The target is a transcription elongation factor from Acinetobacter.

Target sequence: MLVNTKESLIKKHYEELTNMLLVAEKSISEAQKEANYHIGAMQSRYDTFKEEAQYLVDAQKIRCNELKLLIHKTSDLLQNISSIKPDNIKEGVCFTLTDGTEQKHFFIIPSGLGGVMNVKDRKYLCVSENAPVIKPFLGKKLNEYADDYEHPLENFYILEIL

Starting minibinder sequence: SEAEEMYKLLLFAIDVIRYDLKIIQEEIREAQEEEEFEIKKEELAEGKRQYRGLREYVEAVEKVPGALKNVDEIKRLLDEVEEELNNN

Co-folded model of the target and the binder:
């Protein structure tokens, strides 16, 4: 629980994704053994057990590929964590929204694994770039709004980008 | 105080989760009405990815002790979305 710097948090996130990949890879190995058992014990084109087992293998392979992409993106983020002041909202950015009274702090990380991070004595809400709540802000710059009527942060504009 | 700041952040996280869940649920329901099978299949797969990410997010927020008055509501909404995804 070392939530003091952006780099330390991204490293922890990378470790979490790597562990999730190991679990998913083990699940593929187990699912493949189950699928192979049905091939050897029941060899029918219409064998629903074989089809179900293979479907599970395919789904886990898709999950593994997603995790590999997230790990790659997180590694790239870590290697490029030298930016002093990004000028628009994108993956890897911390930003602050305000309506003049309240401030909301976000950190866009590849997986969007939820939680709170401390960055420079502030608490940031971690989100993925695909989170609906922040999608209207992607690519936007300081002082811009979501421009989305009925958005819960409709009255908030971008105060700070880190 | 630190406790007050944490409580306010958790309330905000609940609002974010609720909003995102409703958007994902609406997208899944629109995908269910898609007549082109391959487009429908792709849109539901995207909904499933978004749902899984959001469920993992809720689990992370839920680990904060004493955090969420409406965790049961959020879990019920998650279960509704999961059921809608599985009924295809």

All structures and binding effects described here come from computation, and none has been tested by experiment.

## Mutant 1: F12N

The edit F12N is computed to be unfavorable. In the starting design, Phe12 on the binder's first helix lies against target Lys104, Phe106, Leu125 and Leu153. With asparagine there, no reliable binding pose emerges. A small amide probably cannot replace the broad aromatic ring covering this largely nonpolar patch.

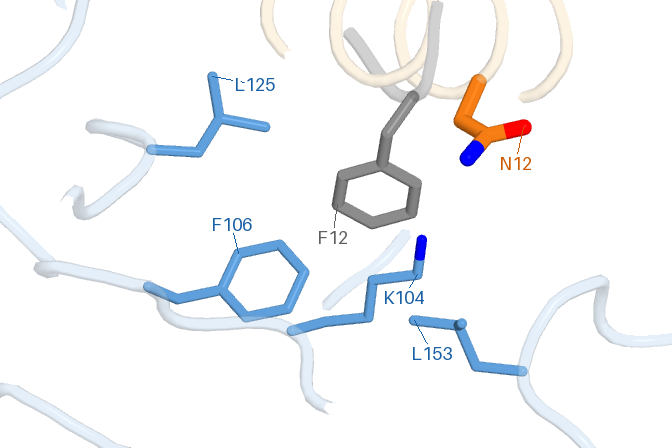
F12N overlaid on the earlier pose, with the old side chain in gray, the new one in orange, and target Lys104, Phe106, Leu125 and Leu153 in blue. These views use one predicted model apiece and draw its polar contacts as dashes; the text counts only contacts that most of the models share.

## Mutant 2: L9K

For L9K, the computed effect is strongly unfavorable. Leu9, a turn away on the same helix, rests on target Val116 and Lys123, whereas the mutant cannot be placed with confidence. Lysine likely gives up a snug hydrophobic contact while bringing a positive charge near that of Lys123.

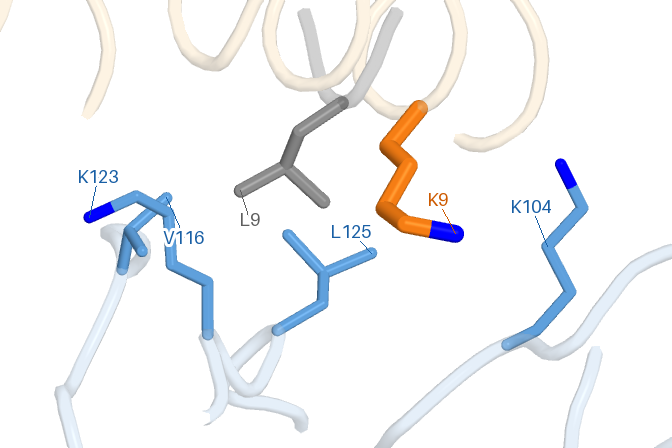
L9K overlaid on the earlier pose, beside target Lys104, Val116, Lys123 and Leu125.

## Mutant 3: D20E

D20E is computed to be unfavorable. Asp20, on the first helix, sits against target Pro132 and Val133 and forms a hydrogen bond to the Val133 backbone. Glutamate keeps the charge, yet leaves the pose uncertain. Hydrogen bonds depend on distance and angle, so even one extra methylene may carry the carboxylate out of position.

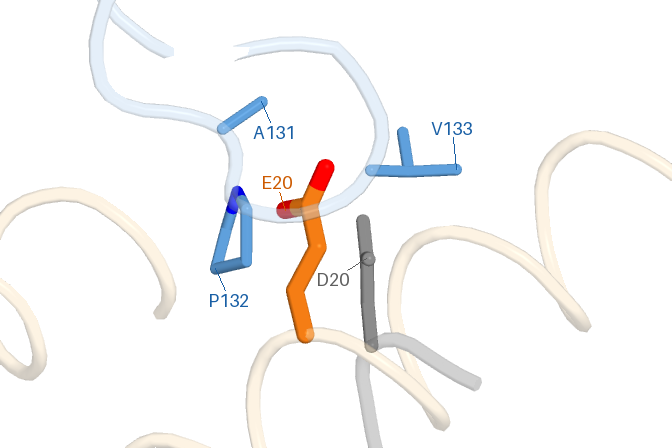
D20E with target Ala131, Pro132 and Val133.

## Mutant 4: F12Q

The computed result for F12Q is strongly unfavorable. Glutamine reaches farther than asparagine, but the contacts of Phe12 with target Lys104, Phe106, Leu125 and Leu153 again give way to an unresolved pose. Length alone seems a poor substitute for a flat, nonpolar ring.

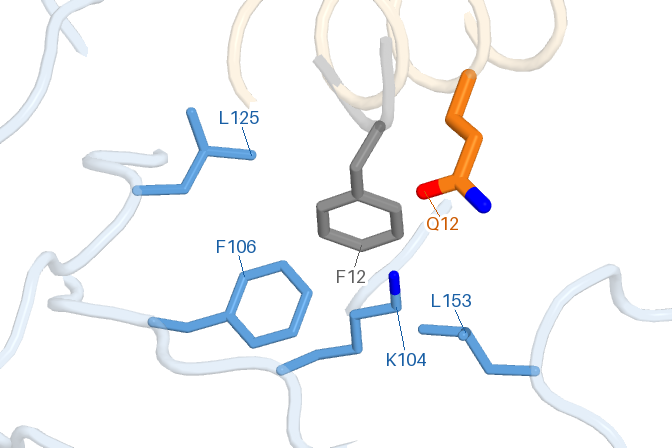
F12Q superimposed on the earlier pose, near target Lys104, Phe106, Leu125 and Leu153.

## Mutant 5: D20Y

D20Y comes out as unfavorable in the computation. No dependable pose replaces the one in which Asp20 bonds to the backbone of target Val133. Tyrosine can form hydrogen bonds too, but its hydroxyl sits at the far end of a bulky ring, probably beyond where this loop can use it.

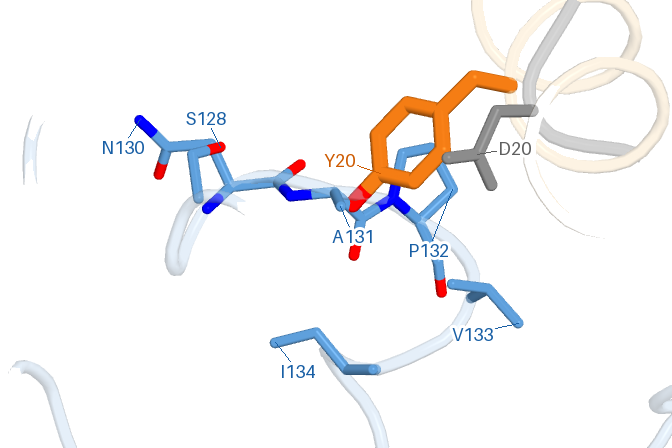
D20Y superimposed on the earlier pose, beside target Ser128 and the stretch from Asn130 to Ile134.

## Mutant 6: R49D

R49D is computed to be strongly favorable. Arg49, on the binder's second helix, lies against target Glu66, while the new Asp49 forms a salt bridge with target Arg63. Binder Arg52 is already close to Arg63, so reversing the charge at position 49 plausibly relieves a crowding of positive groups.

The pose also shifts. Binder Asp20 gains contact with target Ala131, and binder Ile24 with target Pro132, although binder Lys40 now approaches the like-charged target Lys135. Binder Glu56 loses its salt bridge to Arg63, and binder Tyr57 leaves target Leu125. The predicted gain may therefore reflect the whole rearrangement as well as the new ion pair. This mutant becomes the working design.

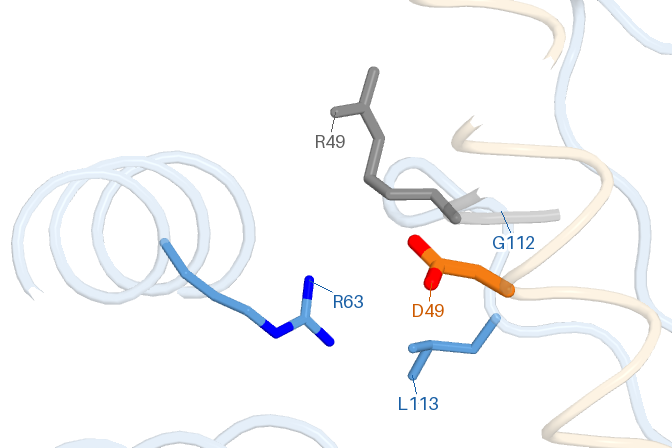
R49D, with the old binder laid onto the new pose, near target Arg63, Gly112 and Leu113.

## Mutant 7: E56N

Added to the working design, E56N is computed to be favorable. In the shifted pose, neither glutamate nor asparagine at this second-helix position keeps a steady contact with the target, so the contacts do not explain the gain. The edit is carried forward, and the working design is now R49D/E56N.

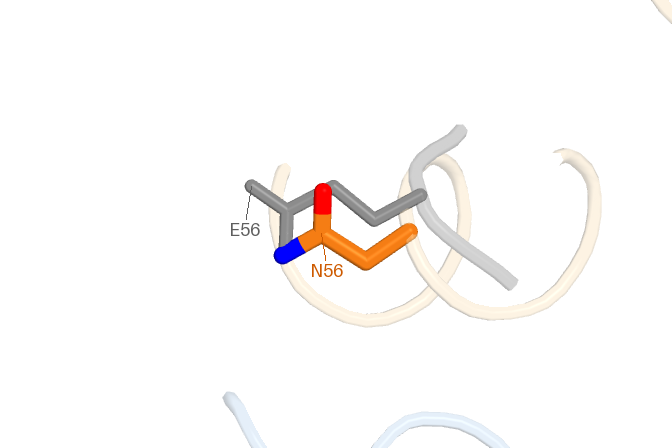
E56N, with no target residue close enough to be drawn.

## Mutant 8: F12L

The computed effect of F12L is strongly unfavorable. Phe12 in the working design lies on target Lys104, Phe106 and Leu125, and the leucine mutant has no well-defined pose. Because leucine is itself hydrophobic, this suggests that the patch needs the size or flat shape of the ring as well as its nonpolar character.

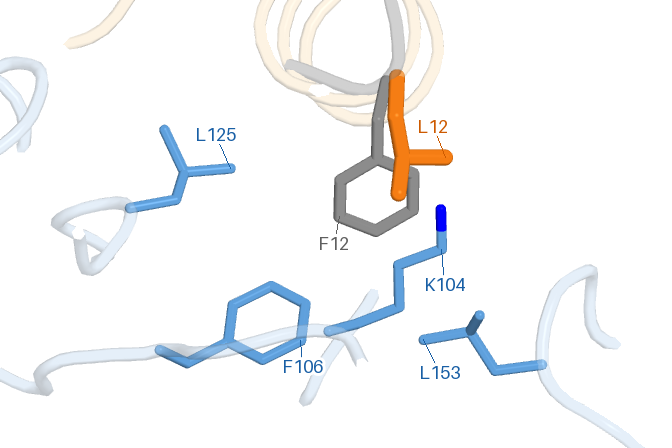
F12L placed on the earlier pose, with target Lys104, Phe106, Leu125 and Leu153.

## Mutant 9: Y57L

Y57L is computed to be strongly unfavorable. Tyr57, on the second helix, now leans on target Val116. Leucine keeps that contact, and binder Gln50 even gains one with target Gly114, so no lost partner accounts for the result. The larger ring may fill the space better or help support the binder's own helices.

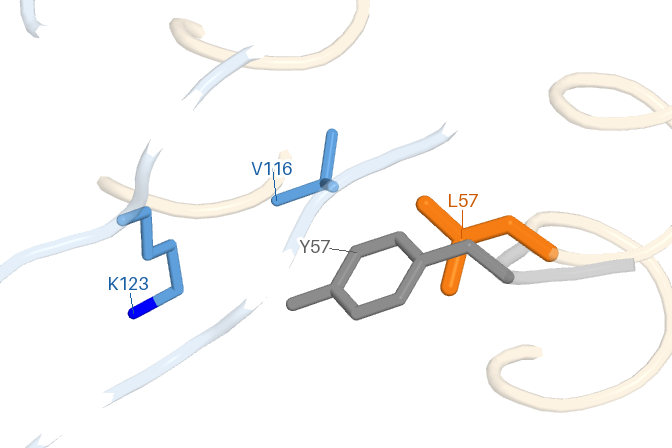
Y57L next to target Val116 and Lys123.

## Mutant 10: D20K

For D20K, the computation gives a strongly unfavorable result. Asp20 fits against target Ala131, Pro132 and Val133 with its backbone hydrogen bond, but the lysine mutant finds no convincing pose. Lysine is long and its ammonium group cannot accept a hydrogen bond. Together with the glutamate and tyrosine mutants, this points to a need for a short acceptor.

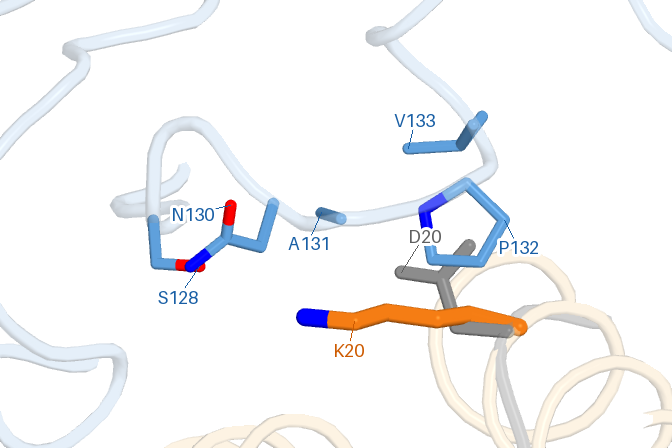
D20K placed on the earlier pose, beside target Ser128, Asn130, Ala131, Pro132 and Val133.

## Mutant 11: F12E

F12E is computed to be strongly unfavorable. Glutamate might in principle pair with target Lys104, but no trustworthy pose is obtained. As with the other replacements of Phe12, losing the ring is the likely cause, and burying a charge against target Phe106 and Leu125 would add a further cost.

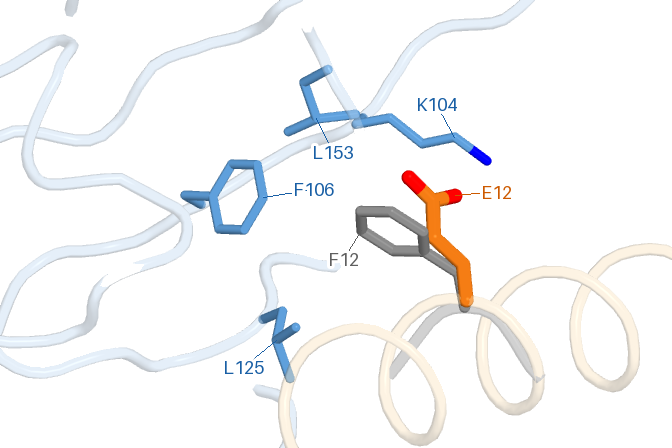
F12E overlaid on the earlier pose, near target Lys104, Phe106, Leu125 and Leu153.

## Mutant 12: E26K

E26K is computed to be essentially neutral. This first-helix position has no lasting contact with the target as either glutamate or lysine, which may be why a full charge reversal matters so little. The working design keeps Glu26.

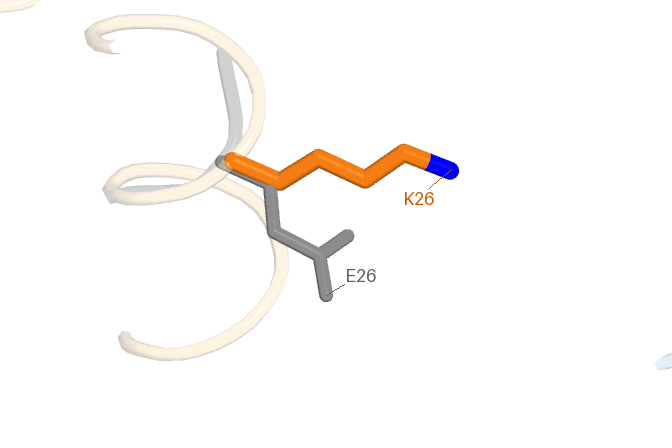
E26K, with no target residue near enough to appear.

## Mutant 13: L54N

The computed outcome of L54N is strongly unfavorable. Leu54, on the second helix, only grazes target Gly115 and Val116, yet the mutant's pose is unreliable. Such light contact hardly explains so large an effect. Leucine may help hold the binder's helices together, a role poorly suited to asparagine, which is polar and less inclined to form helices.

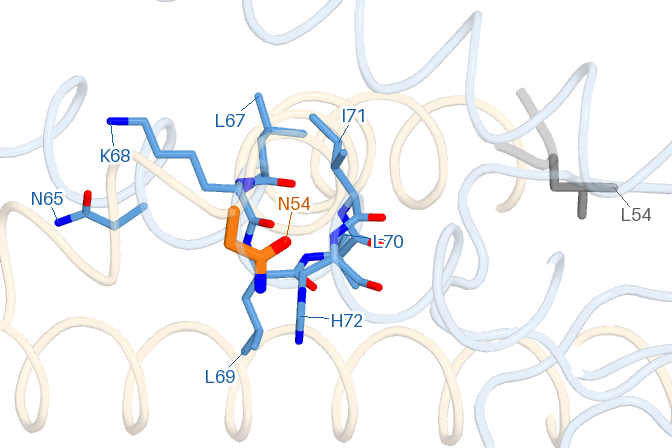
L54N laid onto the earlier pose, with target Asn65 and the stretch from Leu67 to His72.

## Mutant 14: G53W

G53W is computed to be unfavorable. Gly53, on the second helix, just brushes target Gly112, Leu113 and Gly115. Tryptophan presses against target Glu16, Leu113 and Gly114, and binder Glu46 gains contact with target Ser111, but binder Asp49 loses its contact with Leu113. The large ring may disturb a close approach to this loop that glycine permits.

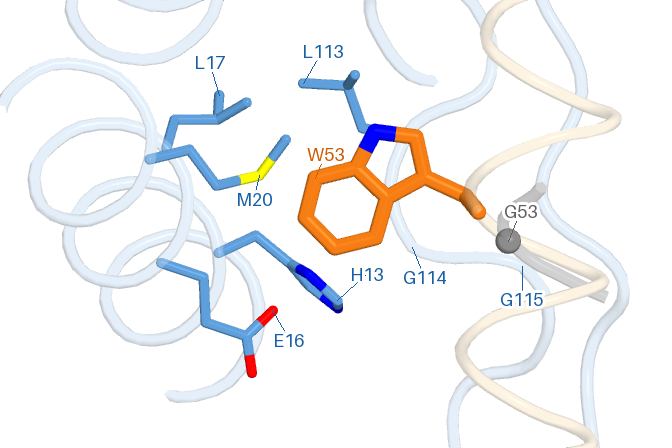
G53W among target His13, Glu16, Leu17, Met20, Leu113, Gly114 and Gly115.

## Mutant 15: A13M

For A13M, the computed effect is strongly unfavorable. Ala13, on the first helix, touches target Leu125, and methionine extends to target Val116 as well. Binder Gln50 gains contact with target Gly114, binder Tyr57 forms a hydrogen bond to target Asn118, and binder Arg52 moves away from the like-charged target Arg63.

However, binder Leu9 loses Val116, and the salt bridge from binder Asp49 to Arg63 breaks. The longer side chain seems to act as a wedge, making new contacts at the expense of more useful ones.

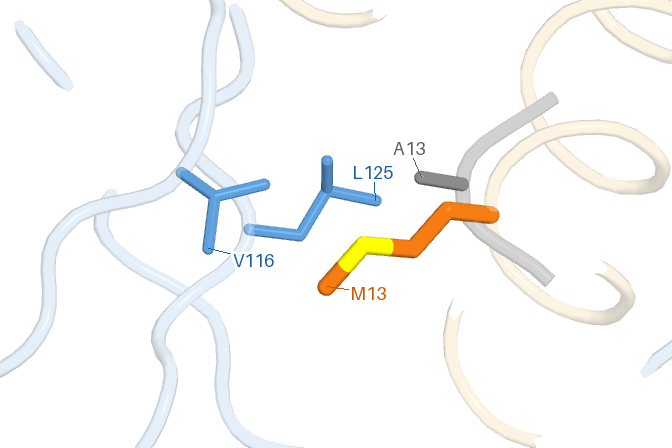
A13M against target Val116 and Leu125.

## What the target wants from a binder

The best design overall is R49D/E56N. It is computed to be strongly favorable relative to the start, and its interface is predicted with confidence.

Final sequence: SEAEEMYKLLLFAIDVIRYDLKIIQEEIREAQEEEEFEIKKEELAEGKDQYRGLRNYVEAVEKVPGALKNVDEIKRLLDEVEEELNNN

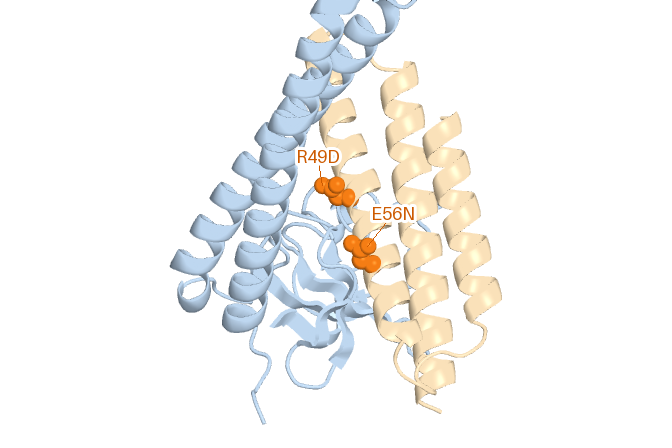
The final complex, with the target in pale blue, the binder in pale orange and the side chains that differ from the start as orange spheres.

On the binder's first helix, the predictions favor hydrophobic side chains sized to the target's strands: leucine at position 9 against Val116 and Lys123, an aromatic ring at 12 over Lys104, Phe106 and Leu125, and a small alanine at 13 against Leu125. At position 20 they favor aspartate, whose short reach appears to suit the backbone of target Val133. Binder Met6, Val16, Tyr19, Ile23 and Ile24 complete this face, though none of them is varied here.

On the second helix, the predictions favor aspartate at position 49 to pair with target Arg63, glycine over tryptophan at 53, and the retention of Leu54 and Tyr57. Asparagine is preferred to glutamate at 56, for no evident reason at the interface. The model also shows binder Glu43 pairing with target Lys135 and binder Glu46 hydrogen bonding to target Ser128 and Asn130, although their contributions are untested.

The changes to avoid, according to these predictions, are removing the ring at position 12 or 57, putting a charged or polar group in place of Leu9 or Leu54, lengthening Asp20, and adding bulk at 13 or 53, even when that bulk creates new contacts.